Side-chain recognition between a minibinder and a 4VR domain

A phenylalanine on a loop of the target, a 4-vinyl reductase 4VR domain-containing protein, was the landmark of this site: side chains from two helices of an 82-residue minibinder gathered around it. All structures and outcomes described here were computed and have not been verified by experiment.

Target sequence: MIEKVGYFLGKLVKVEDGLSGLKKGFEKFFNELKEFQDFEFSAKITEDKLITKSKCPIHKYFGFYCDKFCLSFVEGFARAYGVTKVRRVERQPKSDYCVFEFEI

Starting binder sequence: NHEEKLEKLFQKIVKKMKTPETAIKAAKLLLIFAATGTEVAKKVVRMGVKKLEEFLRKNRKKISKEEREILEELIEEIKELL

Folding the sequences together gives this model.
């Protein structure tokens, strides 16, 4: 369910496919959410991987979000861009940031 | 507490929901909350849907066809999760 929500939201902001498109899509999506909450987000593409780093406030409202939903949401969002390899390298609250790696 | 935090966020969302762009952003956030499936989230999301529908009704002339279609699609997706 949350994966389909990620896919839907990713598609709404998509301007191009691939890692470059996904980077732009995440940047736009998180910038939109800053209207209401203190999101932090940065991303870079290096060695054919997209690496994202985020500080997300959703766990403040739903403590289980990072454990049960976040990876699935991100996987769905990435799938909208044809990006199917997703790995969570770090996560809140254990780390200060959530870090994801994406490959085609 | 989680409920108090969500109510404060809801009031902020309603206060900022003055344009089609901010209404769309609000709907996207509400969709994420609805997808968690918790009763606290559903309570806040139901109130949010009512405000989004009110916004659509009161602002028909200010909302483009494209914006209305996006908002209606988002509201439909939210309702499927409630």
């Amino acid at each position: 369910m949350i994966e389909k929500v990620g896919y839907f939201l990713g598609k709404l902001v998509k301007v191009e496919d691939g890692l470059s498109g996904l980077k732009k899509g995440f940047e736009k999506f998180f910038n939109e959410l800053k209207e209401f909450q203190d999101f932090e987000f940065s991303a870079k593409i290096t060695e054919d991987k997209l690496i994202t780093k985020s500080k997300c406030p959703i766990h403040k409202y739903f403590g289980f979000y990072c454990d049960k939903f976040c990876l699935s949401f991100v996987e769905g969002f990435a799938r909208a861009y044809g990006v199917t390899k997703v790995r969570r390298v770090e996560r809140q609250p254990k780390s200060d940031y959530c870090v994801f790696e994406f490959e085609i | 507490n989680h409920e108090e935090k969500l109510e404060k966020l809801f009031q902020k969302i309603v206060k900022k929901m003055k344009t089609p762009e901010t209404a769309i952003k609000a709907a996207k956030l509400l969709l994420i909350f609805a997808a968690t499936g918790t009763e606290v989230a559903k309570k806040v999301v139901r109130m949010g849907v009512k405000k989004l529908e009110e916004f659509l009704r009161k602002n028909r002339k200010k909302i483009s066809k494209e914006e209305r279609e996006i908002l209606e699609e988002l509201i439909e997706e939210i309702k499927e999760l409630l």

That residue, target Phe36, met binder helices 1 and 2. Helix 1 also ran past target Gln37, Tyr61 and Phe62. Helix 2 covered a hydrophobic surface that included target Leu9, Phe29, Leu33 and Phe73, and its Lys25 and Lys28 formed salt bridges with target Glu35 and Glu32, respectively. Helix 4 rested against target Met1, Phe8 and Leu12. Each mutant was made from, and compared with, the best design so far, called the baseline.

1. L9I was predicted to make the binder worse at holding the target. Binder Leu9 had touched target Gln37 and Tyr61, whereas isoleucine reached only Tyr61, and binder His2 lost its hydrogen bond to the backbone of target Lys60. Moving the branch closer to the main chain may have altered the seating of helix 1.

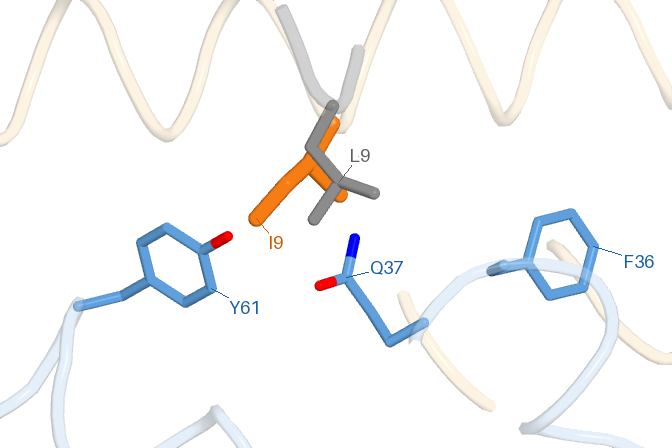
L9I beside target Phe36, Gln37 and Tyr61, with the old side chain in gray, the new one in orange and target residues in blue. These views use one predicted model apiece and draw its polar contacts as dashes; the discussion ignores those that don't recur across predictions.

2. With A35L, the modelled interface was about as good as the baseline's. Binder Ala35 had only grazed target Ile2, Val5 and Phe69, and leucine settled against them. However, binder Ile32 lost target Leu9 and Phe73, so the added packing probably came at the expense of existing packing. The swap was not kept.

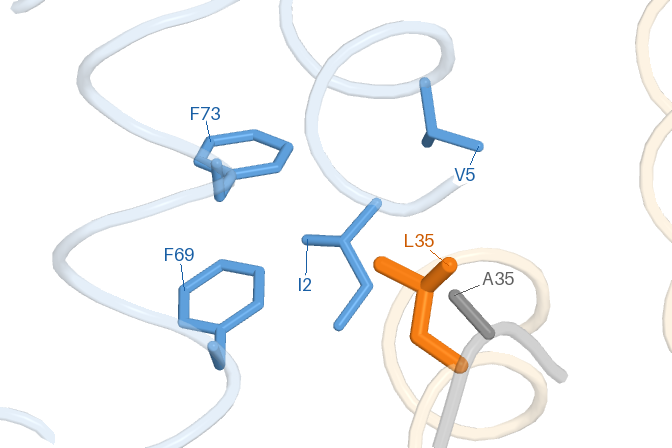
A35L among target Ile2, Val5, Phe69 and Phe73.

3. E77F moved predicted binding upward. On binder helix 4, Glu77 had touched only target Phe8, while phenylalanine also reached Lys4 and Val5. An aromatic ring plausibly suited this largely nonpolar helix face better than a carboxylate, which is costly to withdraw from water. This mutant became the baseline.

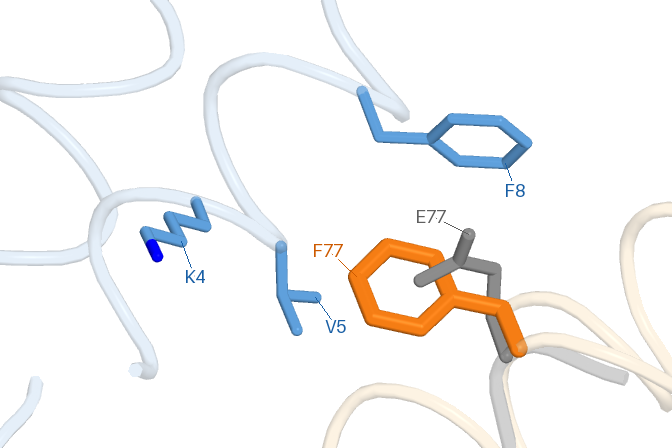
E77F beside target Lys4, Val5 and Phe8.

4. For L9Y+L31M, computed binding was much lower. Binder Tyr9 kept the leucine's partners and added a hydrogen bond to target Gln37, while binder Met31 still met target Val5, Phe8 and Leu9. Elsewhere, binder Leu6 left target Phe62 and binder Lys12 left target Phe36. Helix 1 may have been displaced, but neither swap could be blamed alone.

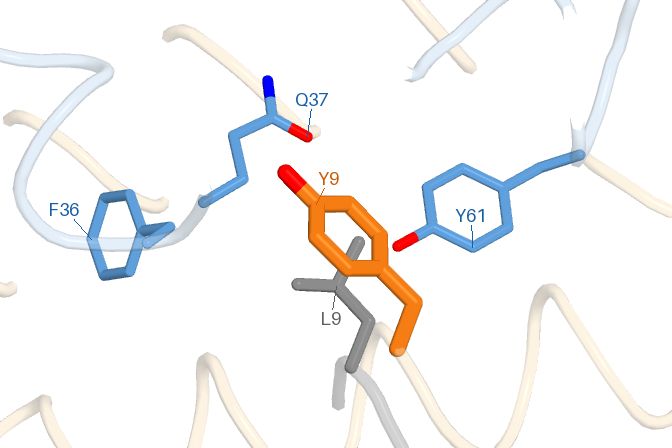
L9Y beside target Phe36, Gln37 and Tyr61.

5. Following L9Y+A41V+E73R, expected affinity decreased from the baseline. Binder Val41 and Arg73 retained target Phe62 and Phe8, respectively. Binder Tyr9 again formed a hydrogen bond with target Gln37, but binder positions 5, 6 and 9 all lost their packing against target Tyr61. The new bond apparently did not repay that loss, although the accompanying swaps left the cause uncertain.

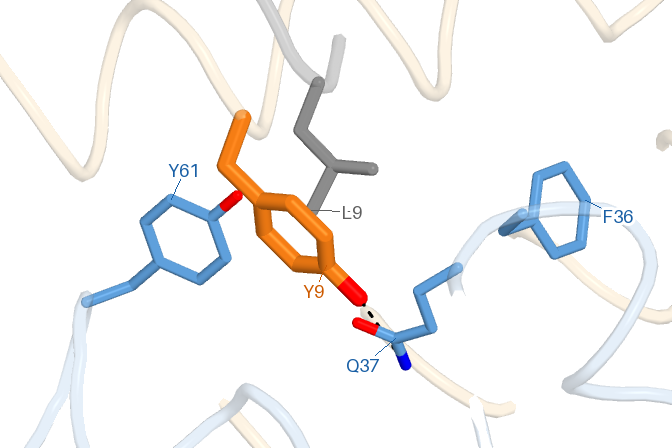
L9Y in this mutant, with target Phe36, Gln37 and Tyr61.

6. Mutant K25A+T38L had far lower predicted affinity than the baseline. Binder Lys25 had paired with target Glu35 and lain against Glu32 and Phe36, while Thr38, in a binder loop, had touched target Phe64. The mutant could not be placed reliably on the target, so there were no new contacts to show whether one swap or the combination was responsible.

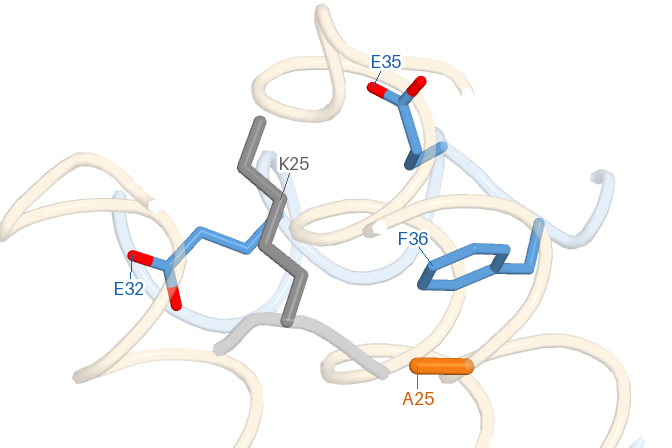
K25A laid onto the baseline's pose, with target Glu32, Glu35 and Phe36.

7. According to the prediction, K12F+I32W left the binder much worse at holding the target. Binder Phe12 lay against target Glu35 and Phe36, but the hydrogen bonds from binder positions 12 and 16 to that loop's backbone disappeared. Binder Trp32 kept target Phe73 while trading Leu9 and Phe29 for Leu33 and Ile58. Both the lost bonds and the bulk of the indole could have contributed.

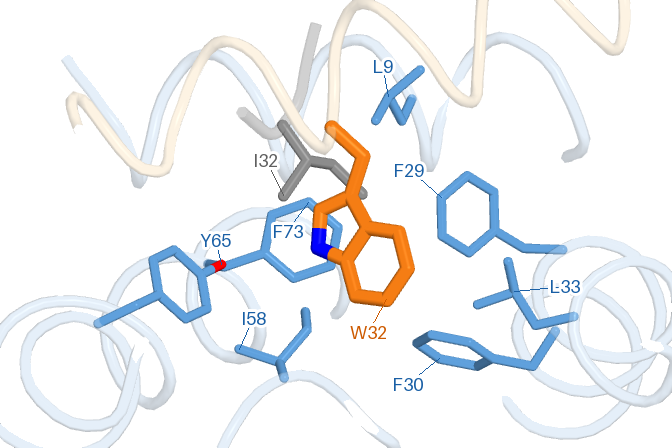
I32W among target Leu9, Phe29, Phe30, Leu33, Ile58, Tyr65 and Phe73.

8. The computed interface of K12H+L31R+A35F was far poorer than the baseline's, and no dependable bound arrangement emerged. Binder Leu31 had occupied a greasy patch of target Val5, Phe8 and Leu9, an unlikely home for charged arginine. Crowding near target Ile2 by binder Phe35, or loss of the bond from binder Lys12 to target Phe36, offered other possible explanations.

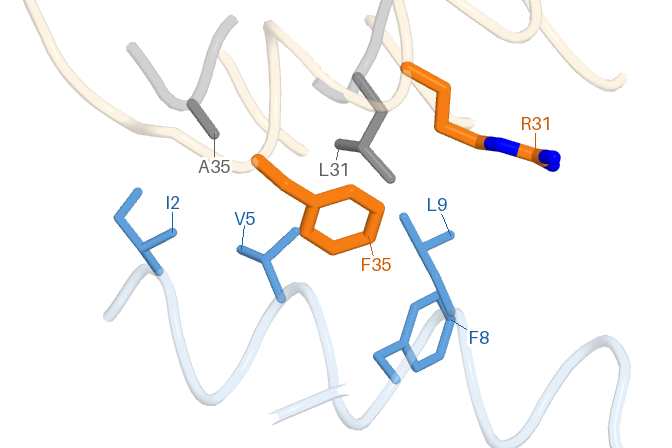
A35F and L31R beside target Ile2, Val5, Phe8 and Leu9.

9. L9F+F77Y moved predicted binding in neither direction appreciably. Binder Phe9 preserved contact with target Gln37 and Tyr61, and binder Tyr77 held target Val5 and Phe8 but not Lys4. Binder Thr36 gained target Phe69 as binder Lys12 released target Phe36. The two rings seemed tolerated together but brought no advantage, and the baseline stood.

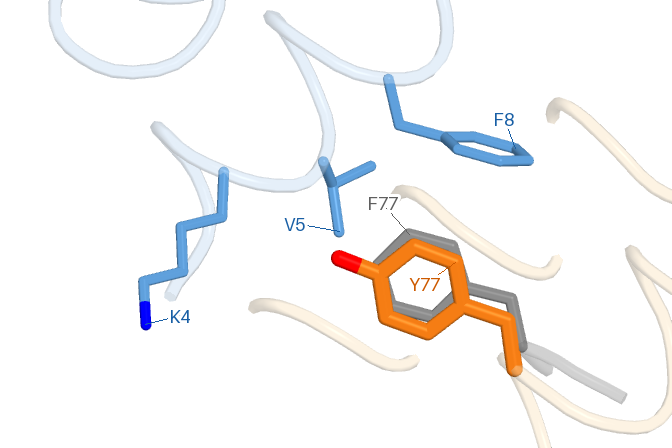
F77Y beside target Lys4, Val5 and Phe8.

10. For E73F, modelled binding was lower. Like the glutamate before it, binder Phe73 touched only target Phe8. Farther away, binder Lys12 exchanged its hold on target Phe36 for a hydrogen bond to Tyr61, which binder Leu6 no longer reached. Unlike the same swap at position 77, this one gave the ring no additional partners and may have disturbed the wider fit.

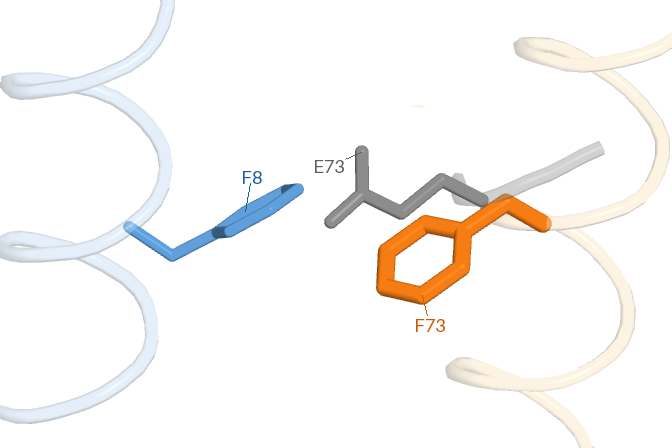
E73F beside target Phe8.

11. Predicted affinity decreased after A35I. Isoleucine extended the alanine's contact with target Ile2 to Val5 and Phe69, but binder Leu31 lost target Phe8 and binder Ile32 lost target Leu9. As with leucine here, extra bulk seemed to loosen neighboring contacts on helix 2. The stiffer, beta-branched isoleucine was perhaps the harder of the two to accommodate.

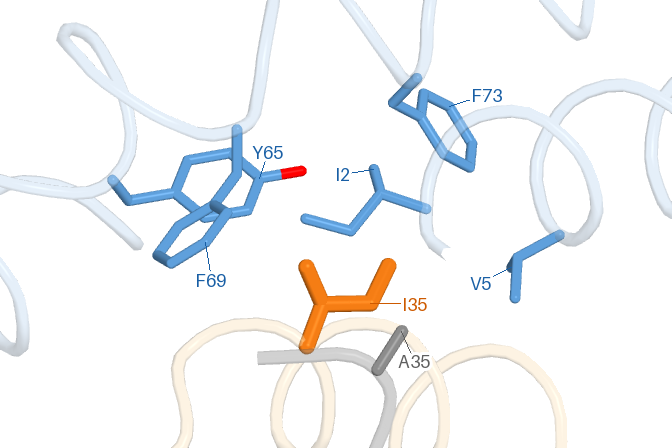
A35I among target Ile2, Val5, Tyr65, Phe69 and Phe73.

12. Mutant K28L showed far lower computed affinity than the baseline and had no trustworthy placement on the target. Binder Lys28 had done two jobs, laying its hydrocarbon stem against target Leu9 and pairing its charged tip with target Glu32. Leucine could supply only the hydrocarbon, which suggested that the salt bridge helped to position helix 2.

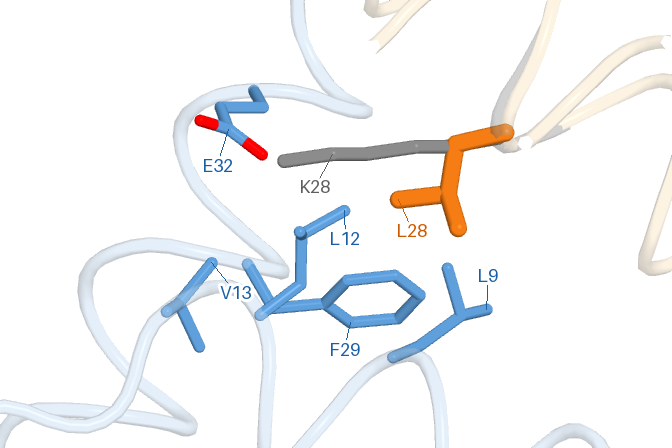
K28L laid onto the baseline's pose, with target Leu9, Leu12, Val13, Phe29 and Glu32.

13. K5Y+K16R+F33E was predicted to make the binder better at holding the target. Binder Tyr5 kept the lysine's contact with target Tyr61, reached Ile58 and formed a hydrogen bond with Gln37. Binder Arg16 preserved the bond to the backbone of target Glu35. Binder Glu33 gave up target Phe62 and found no lasting partner, but binder His2 took up Phe62 and gained a main-chain hydrogen bond with target Tyr61. The tyrosine's combination of ring and hydroxyl was a plausible contributor, though it was never tested alone. All three swaps entered the baseline.

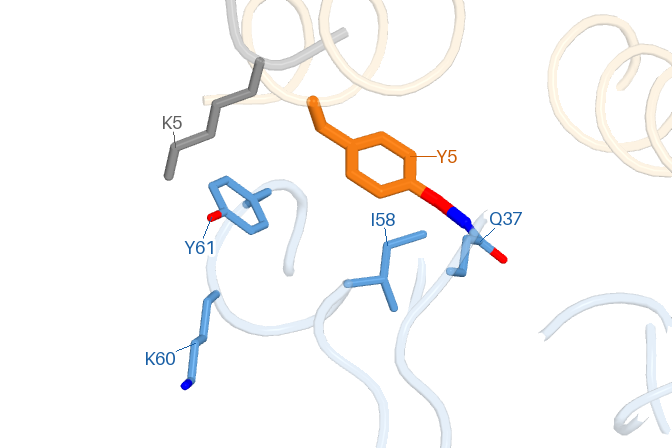
K5Y among target Gln37, Ile58, Lys60 and Tyr61.

14. With K25A+L81V, the modelled interface was better than the baseline's. Binder Ala25 lost the salt bridge to target Glu35 but still touched Phe36, and binder Val81 stayed on target Met1. Binder Thr22 gained target Phe36 and binder Lys28 gained target Phe29, perhaps because helix 2 could settle closer. The Lys25 bridge thus appeared dispensable here, although both the baseline and the partner swap differed from those of mutant 6. Both swaps were carried forward.

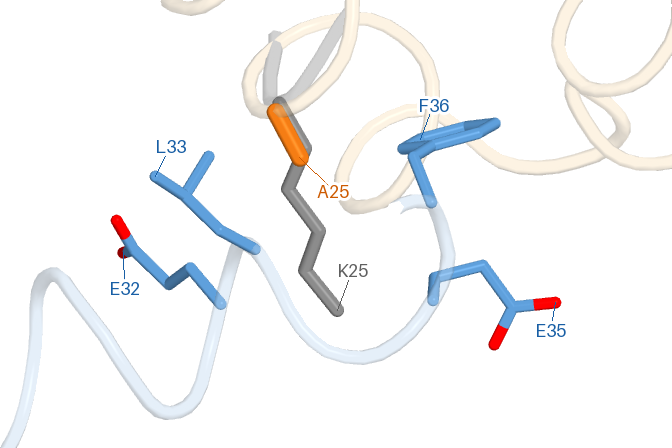
K25A beside target Glu32, Leu33, Glu35 and Phe36.

15. T22V+L29A sent predicted binding downward. Binder Val22 retained target Phe36 but lost the threonine's contact with Glu35. Binder Leu29 had spanned target Leu33, Phe36 and Gln37, whereas alanine merely brushed Leu33. A gap beneath helix 2 was a reasonable explanation, though the swap at position 22 may have shared the cost.

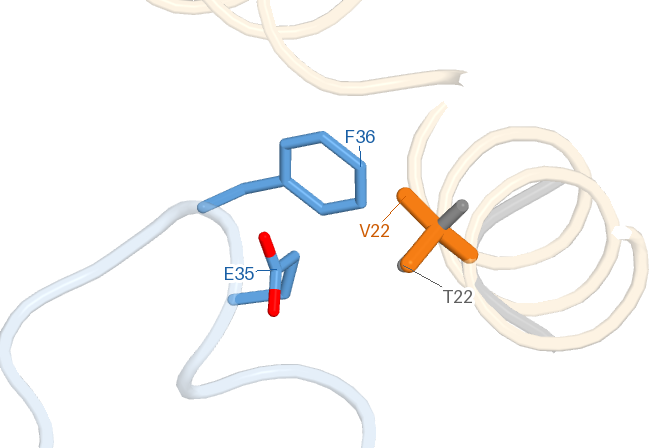
T22V beside target Glu35 and Phe36.

16. For H2M+L29A+T38L, expected binding was lower. Binder Met2 lay against target Tyr61 and Phe62 without the main-chain hydrogen bond that histidine had made, and binder Leu38 met target Phe62 more fully than threonine had. Binder Ala29 again scarcely reached the target. Its presence in both this mutant and the previous one pointed to a need for bulk there, without proving it.

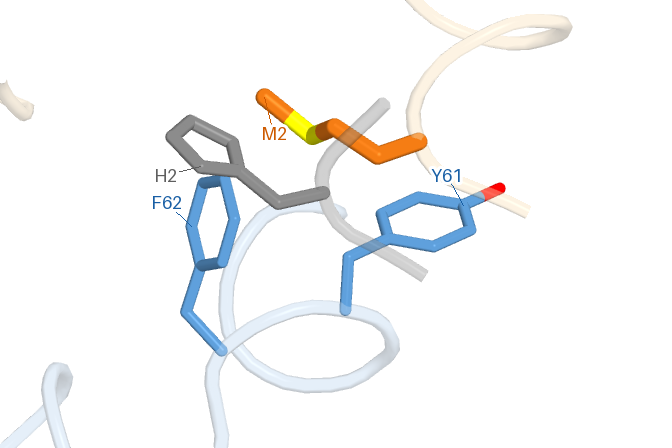
H2M beside target Tyr61 and Phe62.

The best design was mutant 14, which carried K5Y+K16R+K25A+F33E+E77F+L81V. It was predicted to bind far better than the starting design, and its interface was modelled with confidence.

Final binder sequence: NHEEYLEKLFQKIVKRMKTPETAIAAAKLLLIEAATGTEVAKKVVRMGVKKLEEFLRKNRKKISKEEREILEELIEFIKEVL

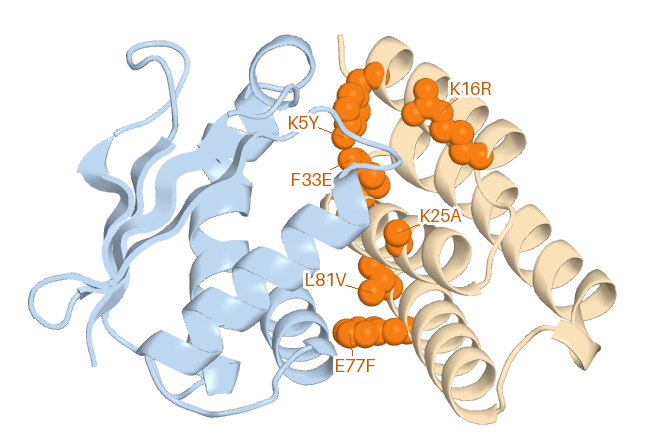
The whole final complex, with the target in pale blue, the binder in pale orange and side chains that differ from the start as orange spheres.

Overall, the predictions favored a hydrophobic face on binder helix 2, formed by Leu29, Leu31 and Ile32, with Lys28 alongside to pair with target Glu32. They also favored an aromatic ring at binder position 77, over target Val5 and Phe8, the only gain traced to a single swap. On helix 1, the preferred design combined packing with hydrogen bonds, from binder His2, Tyr5 and Arg16 to target Tyr61, Gln37 and Glu35, respectively. Target Phe36 was cradled by binder Lys12 and Ile13 and the small Thr22, Ala25 and Ala26.

The same predictions argued against leucine at binder position 28, isoleucine at 9 or 35, and phenylalanine at 73. With less certainty, because the swaps came in groups, they disfavored tyrosine at 9, alanine at 29, arginine at 31 and tryptophan at 32. Alanine sufficed at 35, where larger side chains gained contacts only as their neighbors lost them.